# Reading a Binder Swap by Swap: a Minibinder Against a Corynebacterium NYN Domain

The surface in play here is a patch of mixed character. One side is a short strand, R141 to Y144, which runs on into a loop at L145 and P146. Around it sit helical residues: D32, H35 and V36 on one stretch, P128, E129, L133 and T136 on another. Q38 lies in a loop nearby. The patch offers greasy spots, a few charges, and a strand whose backbone can pair with a strand from a partner.

That patch belongs to an NYN domain-containing protein from Corynebacterium, and the sequence used may be only one domain of it. The partner is an 80-residue minibinder. Every structure and every outcome below, whether a rise, a fall or no change, was computed, not measured.

Target: MYTSRNQHFLDIENLCGTPDLYPEILTSTFHDYVHVTQAAPHDQFTVSTSHHNYTVAAFALRDIRSVHLLPPRSGPDGADMALIDGIAASRLNKNVDQICIGSGDHIFAFALTRLNNLGFHTTAVSRPEACSLHITRAASRVLYLPDRTTTHITYAQEIA

Starting binder: MIEITDELLAFVRRVVKNSAQLSDEELDAIDWDEFRDGPAEESVNADGSRTLRKEVDAPNGITYTIDIMEGGYIAVERKR

Predicted complex (target, then binder):
């Protein structure tokens, strides 16, 4: 009997919505990501950054054992390409692994489509304002982070 | 219990429009009063948080499952 798990591939700069990371935005974004995906203790995280964000990311994520921070990659789309290569290099097993890609960037749509064709269930996670149509077409499921510019979300708890 | 406020409904409409690639006319053809007031499946996640599951029959012939989670998180999945 196999225990299923999520394999998460995070374009953390895209999820945070800023090209220049600081610890608080990264920590808050990672917390929202874990919540919306209902990430389990045995889930694995692969994270990419550009070169100038690597040290901040390493610091912010230092106490999370299940996080693999990829070597940084310079240049246009360097972090994206590092993550795409990381997905391709991963030894994924469709009987155990379910795949989550943390990005709304259209560059990941091909990876999602390929994974679906191989029989994986795929999930994309995105900021609501930044999810490309290519991602919505390619992923089996899309999860949205809360809008960081709004703080007024009403729960039914006000009835109790 | 998760209340579907006008703000949350507006967010759901935007997400459904994008996910199903609907025109405004097609989006407005959906019975949003039934979505808000109609049946839902409520569940408790492993971490104790709650999820309200609803369905939307879109004009493109696809039914979408909409999960509304505590904290204002939304998931959309094609049922078919």
């Amino acid at each position: 009997m196999y225990t299923s798990r999520n394999q998460h591939f995070l374009d953390i700069e895209n999820l945070c919505g800023t090209p220049d990371l600081y610890p608080e935005i990264l920590t808050s974004t990672f917390h929202d990501y874990v919540h919306v995906t209902q990430a389990a203790p045995h889930d694995q995280f692969t994270v990419s950054t550009s070169h100038h964000n690597y040290t901040v990311a390493a610091f912010a994520l230092r106490d999370i054992r299940s996080v693999h921070l990829l070597p940084p990659r310079s240049g246009p789309d360097g972090a994206d390409m590092a993550l795409i290569d990381g997905i391709a290099a991963s030894r994924l097993n469709k009987n155990v692994d379910q795949i989550c890609i943390g990005s709304g960037d259209h560059i990941f749509a091909f990876a999602l489509t390929r994974l679906n064709n191989l029989g994986f269930h795929t999930t994309a996670v995105s900021r609501p304002e930044a999810c490309s149509l290519h991602i919505t077409r390619a992923a089996s499921r899309v999860l949205y982070l809360p809008d960081r510019t709004t703080t007024h979300i009403t729960y039914a708890q006000e009835i109790a | 219990m998760i209340e579907i406020t006008d703000e949350l409904l507006a967010f759901v409409r935007r997400v459904v429009k994008n996910s199903a690639q609907l025109s405004d006319e097609e989006l407005d053809a959906i019975d949003w009063d039934e979505f808000r007031d109609g049946p839902a499946e409520e569940s408790v996640n492993a971490d104790g948080s709650r999820t309200l599951r609803k369905e939307v029959d879109a004009p493109n012939g696809i039914t979408y499952t909409i999960d509304i989670m505590e904290g204002g998180y939304i998931a959309v999945e094609r049922k078919r």

In the starting model, the binder's first helix and its fourth strand did much of the contacting. Each variant was built on the incumbent, meaning the best design so far, and was compared with it.

## S49→N / A75→P

Tried S49→N / A75→P; binding to the target dropped sharply, per model. The incumbent, still the starting design, was kept. S49, in the binder's second strand, had brushed the target's H35 and Q38. A75, in the fourth strand, had lightly touched the target's R141, V142 and L143. The variant gave no interface reliable enough to read. Proline has no backbone N–H to offer, so it may have disturbed a strand whose neighbors, I74 and V76, paired with the target through their backbones. The two swaps came together, so the blame can't be assigned.

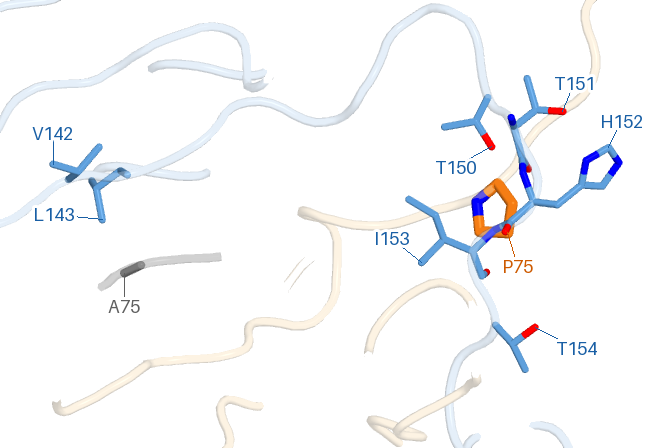
A75→P laid onto the earlier design's pose, near the target's V142, L143 and I153, with the old side chain in gray, the new one in orange and the target's residues in blue. In every panel, a dashed line is a polar contact in that particular model; the text counts only contacts that most of the models share.

## M1→V

With M1→V, this binder was predicted to grip the target about the same, and the incumbent stayed. M1 sits in a loop at the very start of the chain and had no lasting contact with the target. V1 had none either. Trading one greasy side chain for a smaller one out here probably had little to act on.

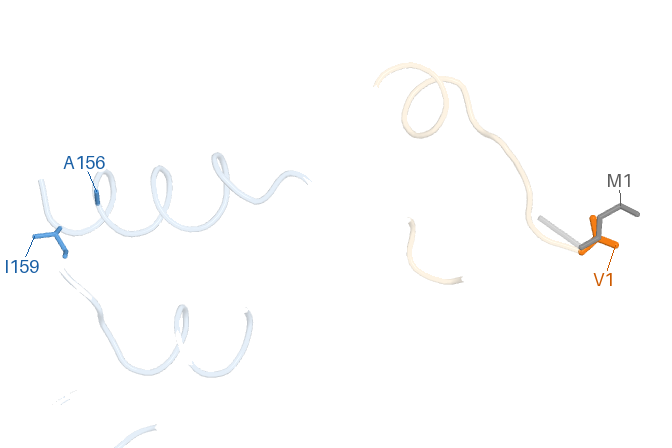
M1→V, with the target's A156 and I159.

## E77→R

Let's talk about E77→R. It hurt predicted binding to the target badly, and the incumbent stayed. E77, in the fourth strand, had rested against the target's R141, a negative side chain beside a positive one. Arginine reversed that charge, and the model no longer gave a trustworthy interface. Two positive groups brought together would be expected to repel, which is the likeliest reading of the loss.

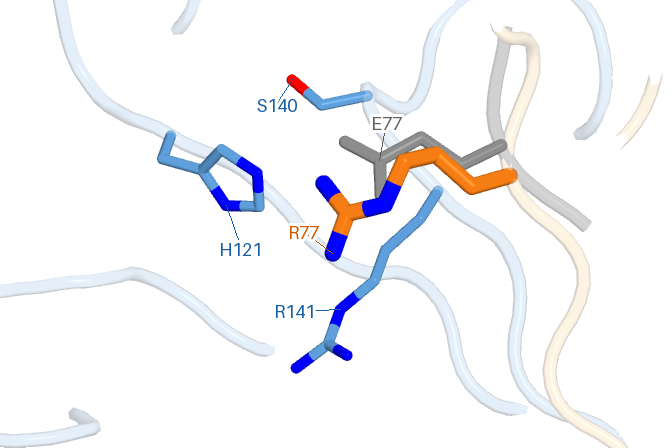
E77→R, with the target's H121, S140 and R141.

## G71→D

The outcome of G71→D was a predicted loss of binding to the target, a plain one, so the incumbent stayed. G71 sits in the loop just before the fourth strand, where it had only grazed the target's P146. With aspartate there, no dependable interface came back. Glycine has no side chain, so the added bulk may have been hard to fit, though the missing pose leaves that unproven.

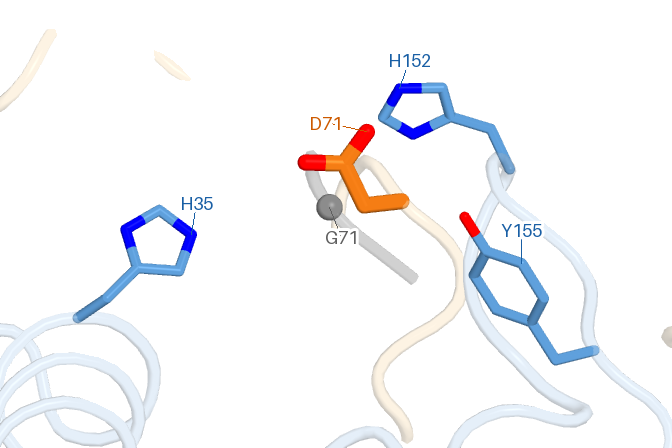
G71→D, with the target's H35, H152 and Y155.

## V15→N / R78→Y

Tried V15→N / R78→Y; binding to the target dropped, per model, and the incumbent was kept. V15, on the first helix, had packed against the target's Y144. R78, near the end of the fourth strand, had used its side chain to hydrogen-bond to the target's backbone at T136 and A139. Neither replacement had a contact that could be read with confidence. Polar asparagine is a weaker match than valine for a greasy contact, which may have contributed, but the pair can't be separated.

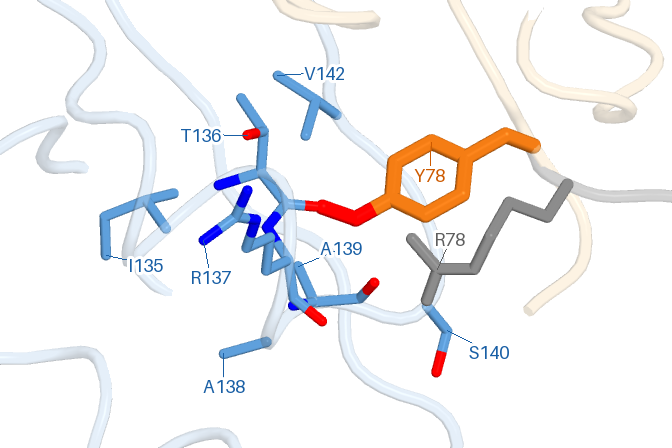
R78→Y, with the target's T136, A139 and V142.

## S19→H

With S19→H, this binder was predicted to grip the target far better, and the variant became the new incumbent. S19, toward the end of the first helix, had only skimmed the target's T136 and Y144. H19 packed against T136 and V142 and hydrogen-bonded to Y144. Elsewhere, D47 gained a hydrogen bond to the target's H35, while R78 lost its bond to the backbone of T136. The larger ring, still able to hydrogen-bond, probably filled space that serine had left open.

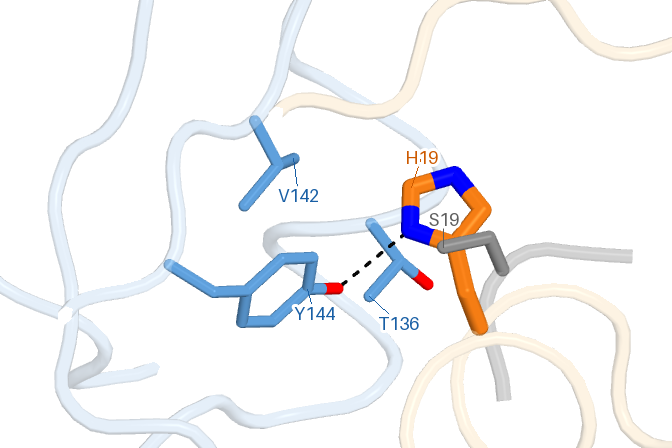
S19→H, with the target's T136, V142 and Y144.

## Y73→D / I74→W

Let's talk about Y73→D / I74→W. It hurt predicted binding to the target severely, and the incumbent, now carrying H19, stayed. Y73 opens the fourth strand and had packed against the target's H35, V36, L145 and P146. Next to it, I74 had paired backbone to backbone with the target's Y144. After the swaps, neither contact could be read reliably. Losing a broad aromatic side chain for a small charged one likely cost packing. How much the tryptophan added to the damage is unknown.

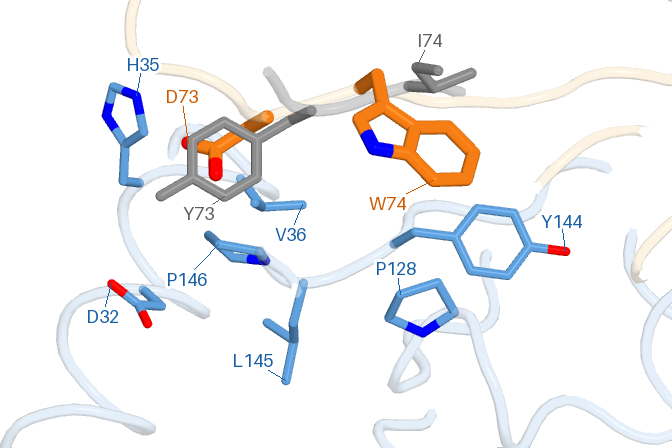
Y73→D / I74→W, with the target's D32, H35, V36, Y144 and P146.

## D47→N / I74→V

The outcome of D47→N / I74→V was a predicted gain in binding to the target, and the variant became the incumbent. D47, in a loop after the first strand, had hydrogen-bonded to the target's H35 and Q38; N47 kept only the bond to Q38. V74 preserved the backbone pairing with the target's Y144, as might be expected from a swap between two similar greasy side chains. H19 also now packed against Y144. With one hydrogen bond gone and one contact added, the list doesn't clearly explain the gain, nor say which swap mattered.

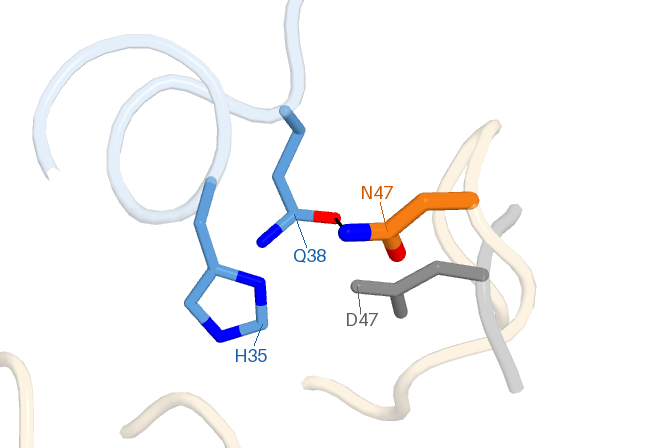
D47→N, with the target's H35 and Q38.

## E77→D

Tried E77→D; binding to the target dropped, per model, and the incumbent was kept. In this incumbent, E77 hydrogen-bonded to the target's H121 and packed against S140 and R141. D77 kept the negative charge and formed a salt bridge with R141, but its contacts with H121 and S140 were gone. The binder's own R53 also came close to R141, placing like charges together. Aspartate is one carbon shorter than glutamate, so it may simply not have reached as far.

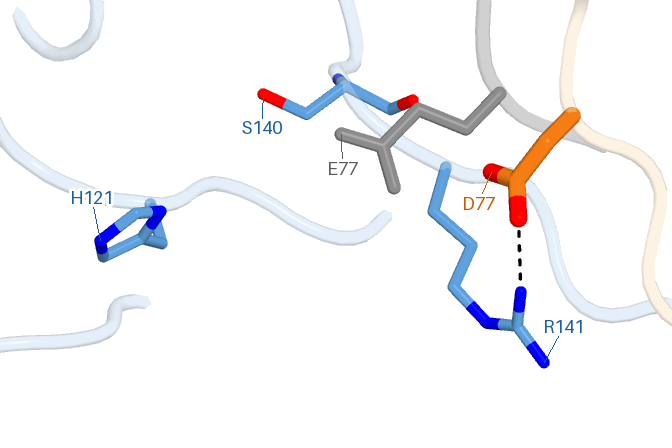
E77→D, with the target's H121, S140 and R141.

## N18→Y / A75→G

With N18→Y / A75→G, this binder was predicted to grip the target better, and the variant became the incumbent. N18, on the first helix beside H19, had only grazed the target's P128, E129 and L133. Y18 packed against P128, C131 and L133, and its side chain hydrogen-bonded to the backbone of C131. At the other position contact thinned: A75 had packed against R141 and L143, while G75 just skimmed V142 and L143. R53 again sat near R141, charge facing like charge. The big aromatic ring is the likelier source of the gain, but no variant tested it alone.

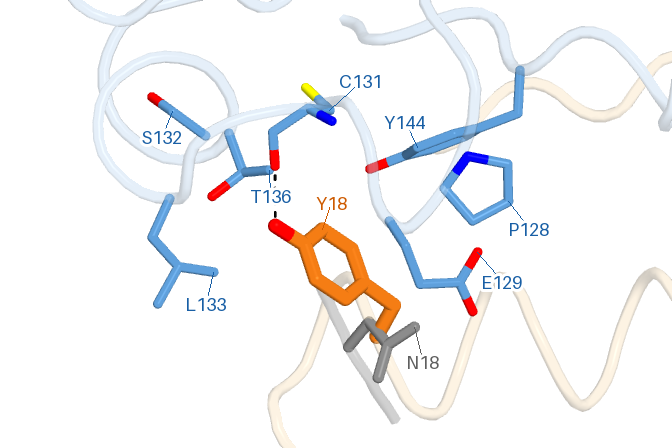
N18→Y, with the target's P128, C131 and L133.

## G71→W

Let's talk about G71→W. It hurt predicted binding to the target, and the incumbent stayed. G71 had lightly touched the target's P146 and Y155. W71 did find partners, packing against H35 and T154, and N45 picked up a hydrogen bond to Q38. But the neighboring E70 lost the hydrogen bond its backbone had made to H35. The large side chain may have pushed the loop out of a favorable arrangement, so that new contacts came at the expense of an old one.

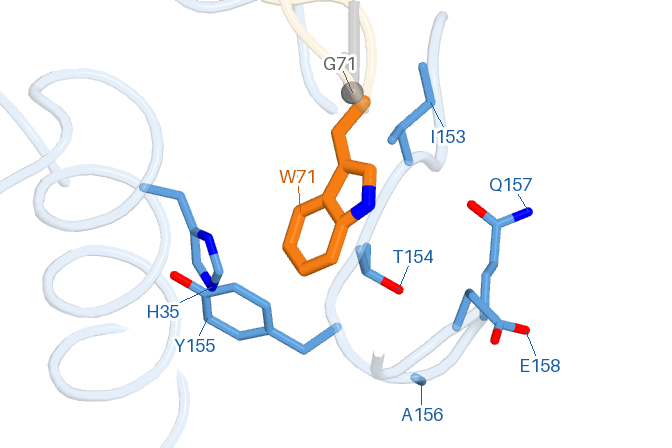
G71→W, with the target's H35, T154 and Y155.

## Q21→N / M69→I

The outcome of Q21→N / M69→I was a predicted gain in binding to the target, and the variant became the incumbent. Q21, in the loop after the first helix, had packed against the target's L133, and N21 did the same. M69, in the third strand, had packed against V36; I69 made only light contact with H35, V36 and L143. Elsewhere, V15 added packing on P128 and N47 hydrogen-bonded to the backbone of H35, while E77 lost its contacts with H121 and S140. These changes point both ways, so they don't settle why the variant came out ahead.

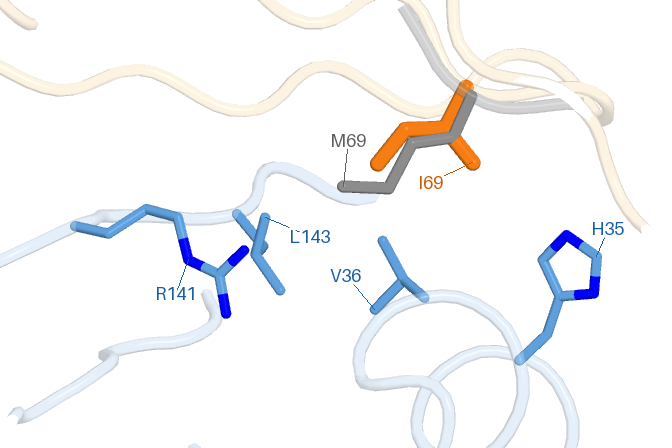
M69→I, with the target's H35, V36 and L143.

## G71→L

Tried G71→L; binding to the target dropped, per model, and the incumbent was kept. Glycine had again done no more than graze P146, and L71 made no lasting contact at all. A greasy side chain that finds nothing to pack against brings bulk without a return, which may be the problem here.

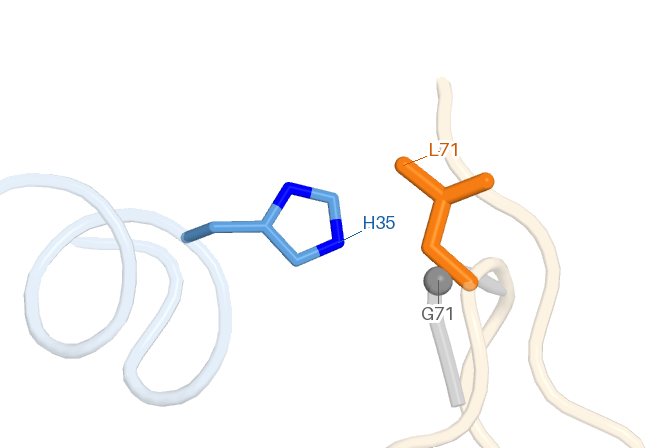
G71→L, with the target's H35.

## H19→S

With H19→S, this binder was predicted to grip the target worse, and the incumbent stayed. This swap put the original serine back on the first helix. H19 had packed against the target's T136, V142 and Y144 and hydrogen-bonded to Y144; S19 kept the hydrogen bond but lost the packing. The neighborhood shifted too. R14 gained packing on P128 and Y18 moved onto C131, while F11 let go of L145, Y18 of P128 and N21 of L133. Serine is probably too small to fill the space the histidine ring had occupied.

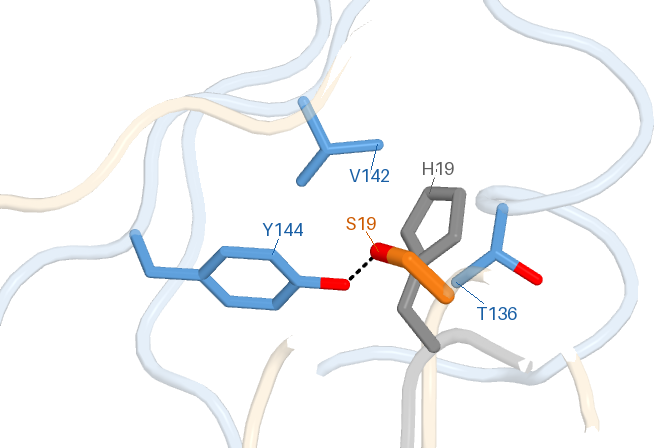
H19→S, with the target's T136, V142 and Y144.

## I69→V

Let's talk about I69→V. It didn't change predicted binding to the target in any real way, and the incumbent stayed. I69, in the third strand, had lightly touched H35, V36 and L143, and V69 touched only H35. Both side chains are greasy and similar in size, and the contacts at stake were slight to begin with.

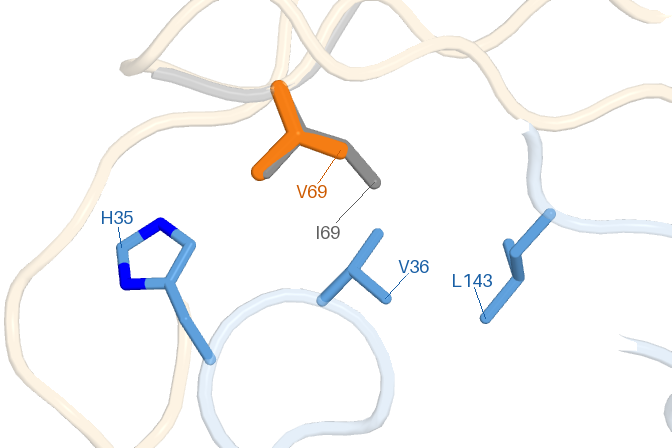
I69→V, with the target's H35, V36 and L143.

## A46→V / V76→P

The outcome of A46→V / V76→P was a large predicted loss of binding to the target, and the incumbent stayed. A46, in the loop after the first strand, had brushed Q38, and V46 packed against it more firmly. V76, in the fourth strand, had paired backbone to backbone with the target's V142 and packed against Y144. P76 kept the packing but lost the pairing. Proline's missing N–H makes that loss unsurprising, and it probably outweighed the gain at Q38, though the swaps were not tried apart.

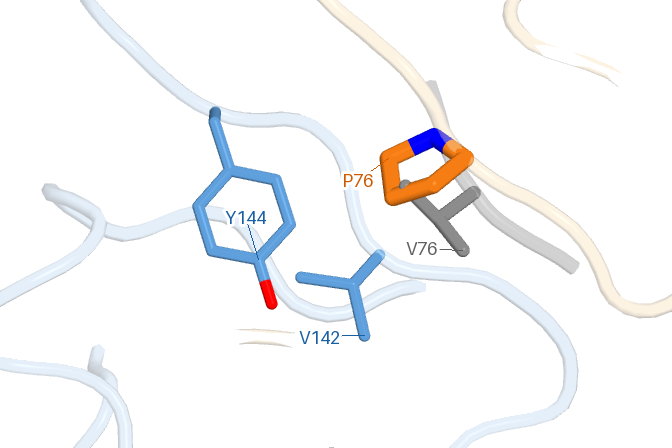
V76→P, with the target's V142 and Y144.

## The design that came out on top

The overall best was the incumbent that Q21→N / M69→I had produced. Against the start it carries N18→Y, S19→H, Q21→N, M69→I, D47→N, I74→V and A75→G, and its predicted binding is far better.

Final binder: MIEITDELLAFVRRVVKYHANLSDEELDAIDWDEFRDGPAEESVNANGSRTLRKEVDAPNGITYTIDIIEGGYVGVERKR

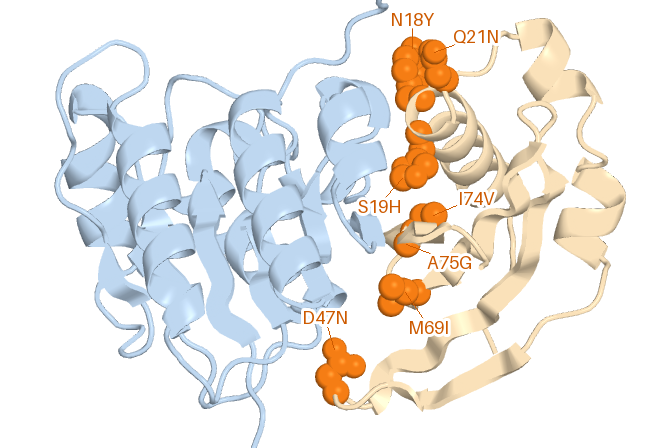
The whole final complex, with the target in pale blue, the binder in pale orange, and the side chains that differ from the start as orange spheres.

## What this target wants from a binder

The predictions favor a first helix that meets the target with greasy and aromatic side chains. In the final model, F11 and V15 pack around P128 and Y144, and Y18 lies against P128 and E129. R14, never altered, forms salt bridges with E129 and D147. Position 19 has the clearest support: histidine helped greatly when it arrived, and going back to serine hurt. It calls for a side chain large enough to pack on T136, V142 and Y144 and polar enough to hydrogen-bond. Tyrosine at 18 looks useful, but it was only tried alongside A75→G.

The fourth strand needs its backbone free to pair with Y144 and V142. Both variants that put a proline there fell far behind, though each carried a second swap. Valine served well at 74. Y73, which packs on H35, V36, L145 and P146 and hydrogen-bonds to D32, looks worth keeping aromatic, with the caution that its one replacement was also part of a pair.

At 77, near R141, the predictions favor glutamate: arginine did much worse, and aspartate, with the right charge but less reach, also lost ground. Glycine is the safe choice at 71, since aspartate, tryptophan and leucine all weakened predicted binding. Position 69 tolerates either isoleucine or valine, and position 1 hardly seems to matter.

So the things to avoid are proline in the pairing strand, positive charge facing R141, and any of the side chains tried at G71. More contacts did not always mean a better prediction, so a new contact is best weighed against whatever it displaces.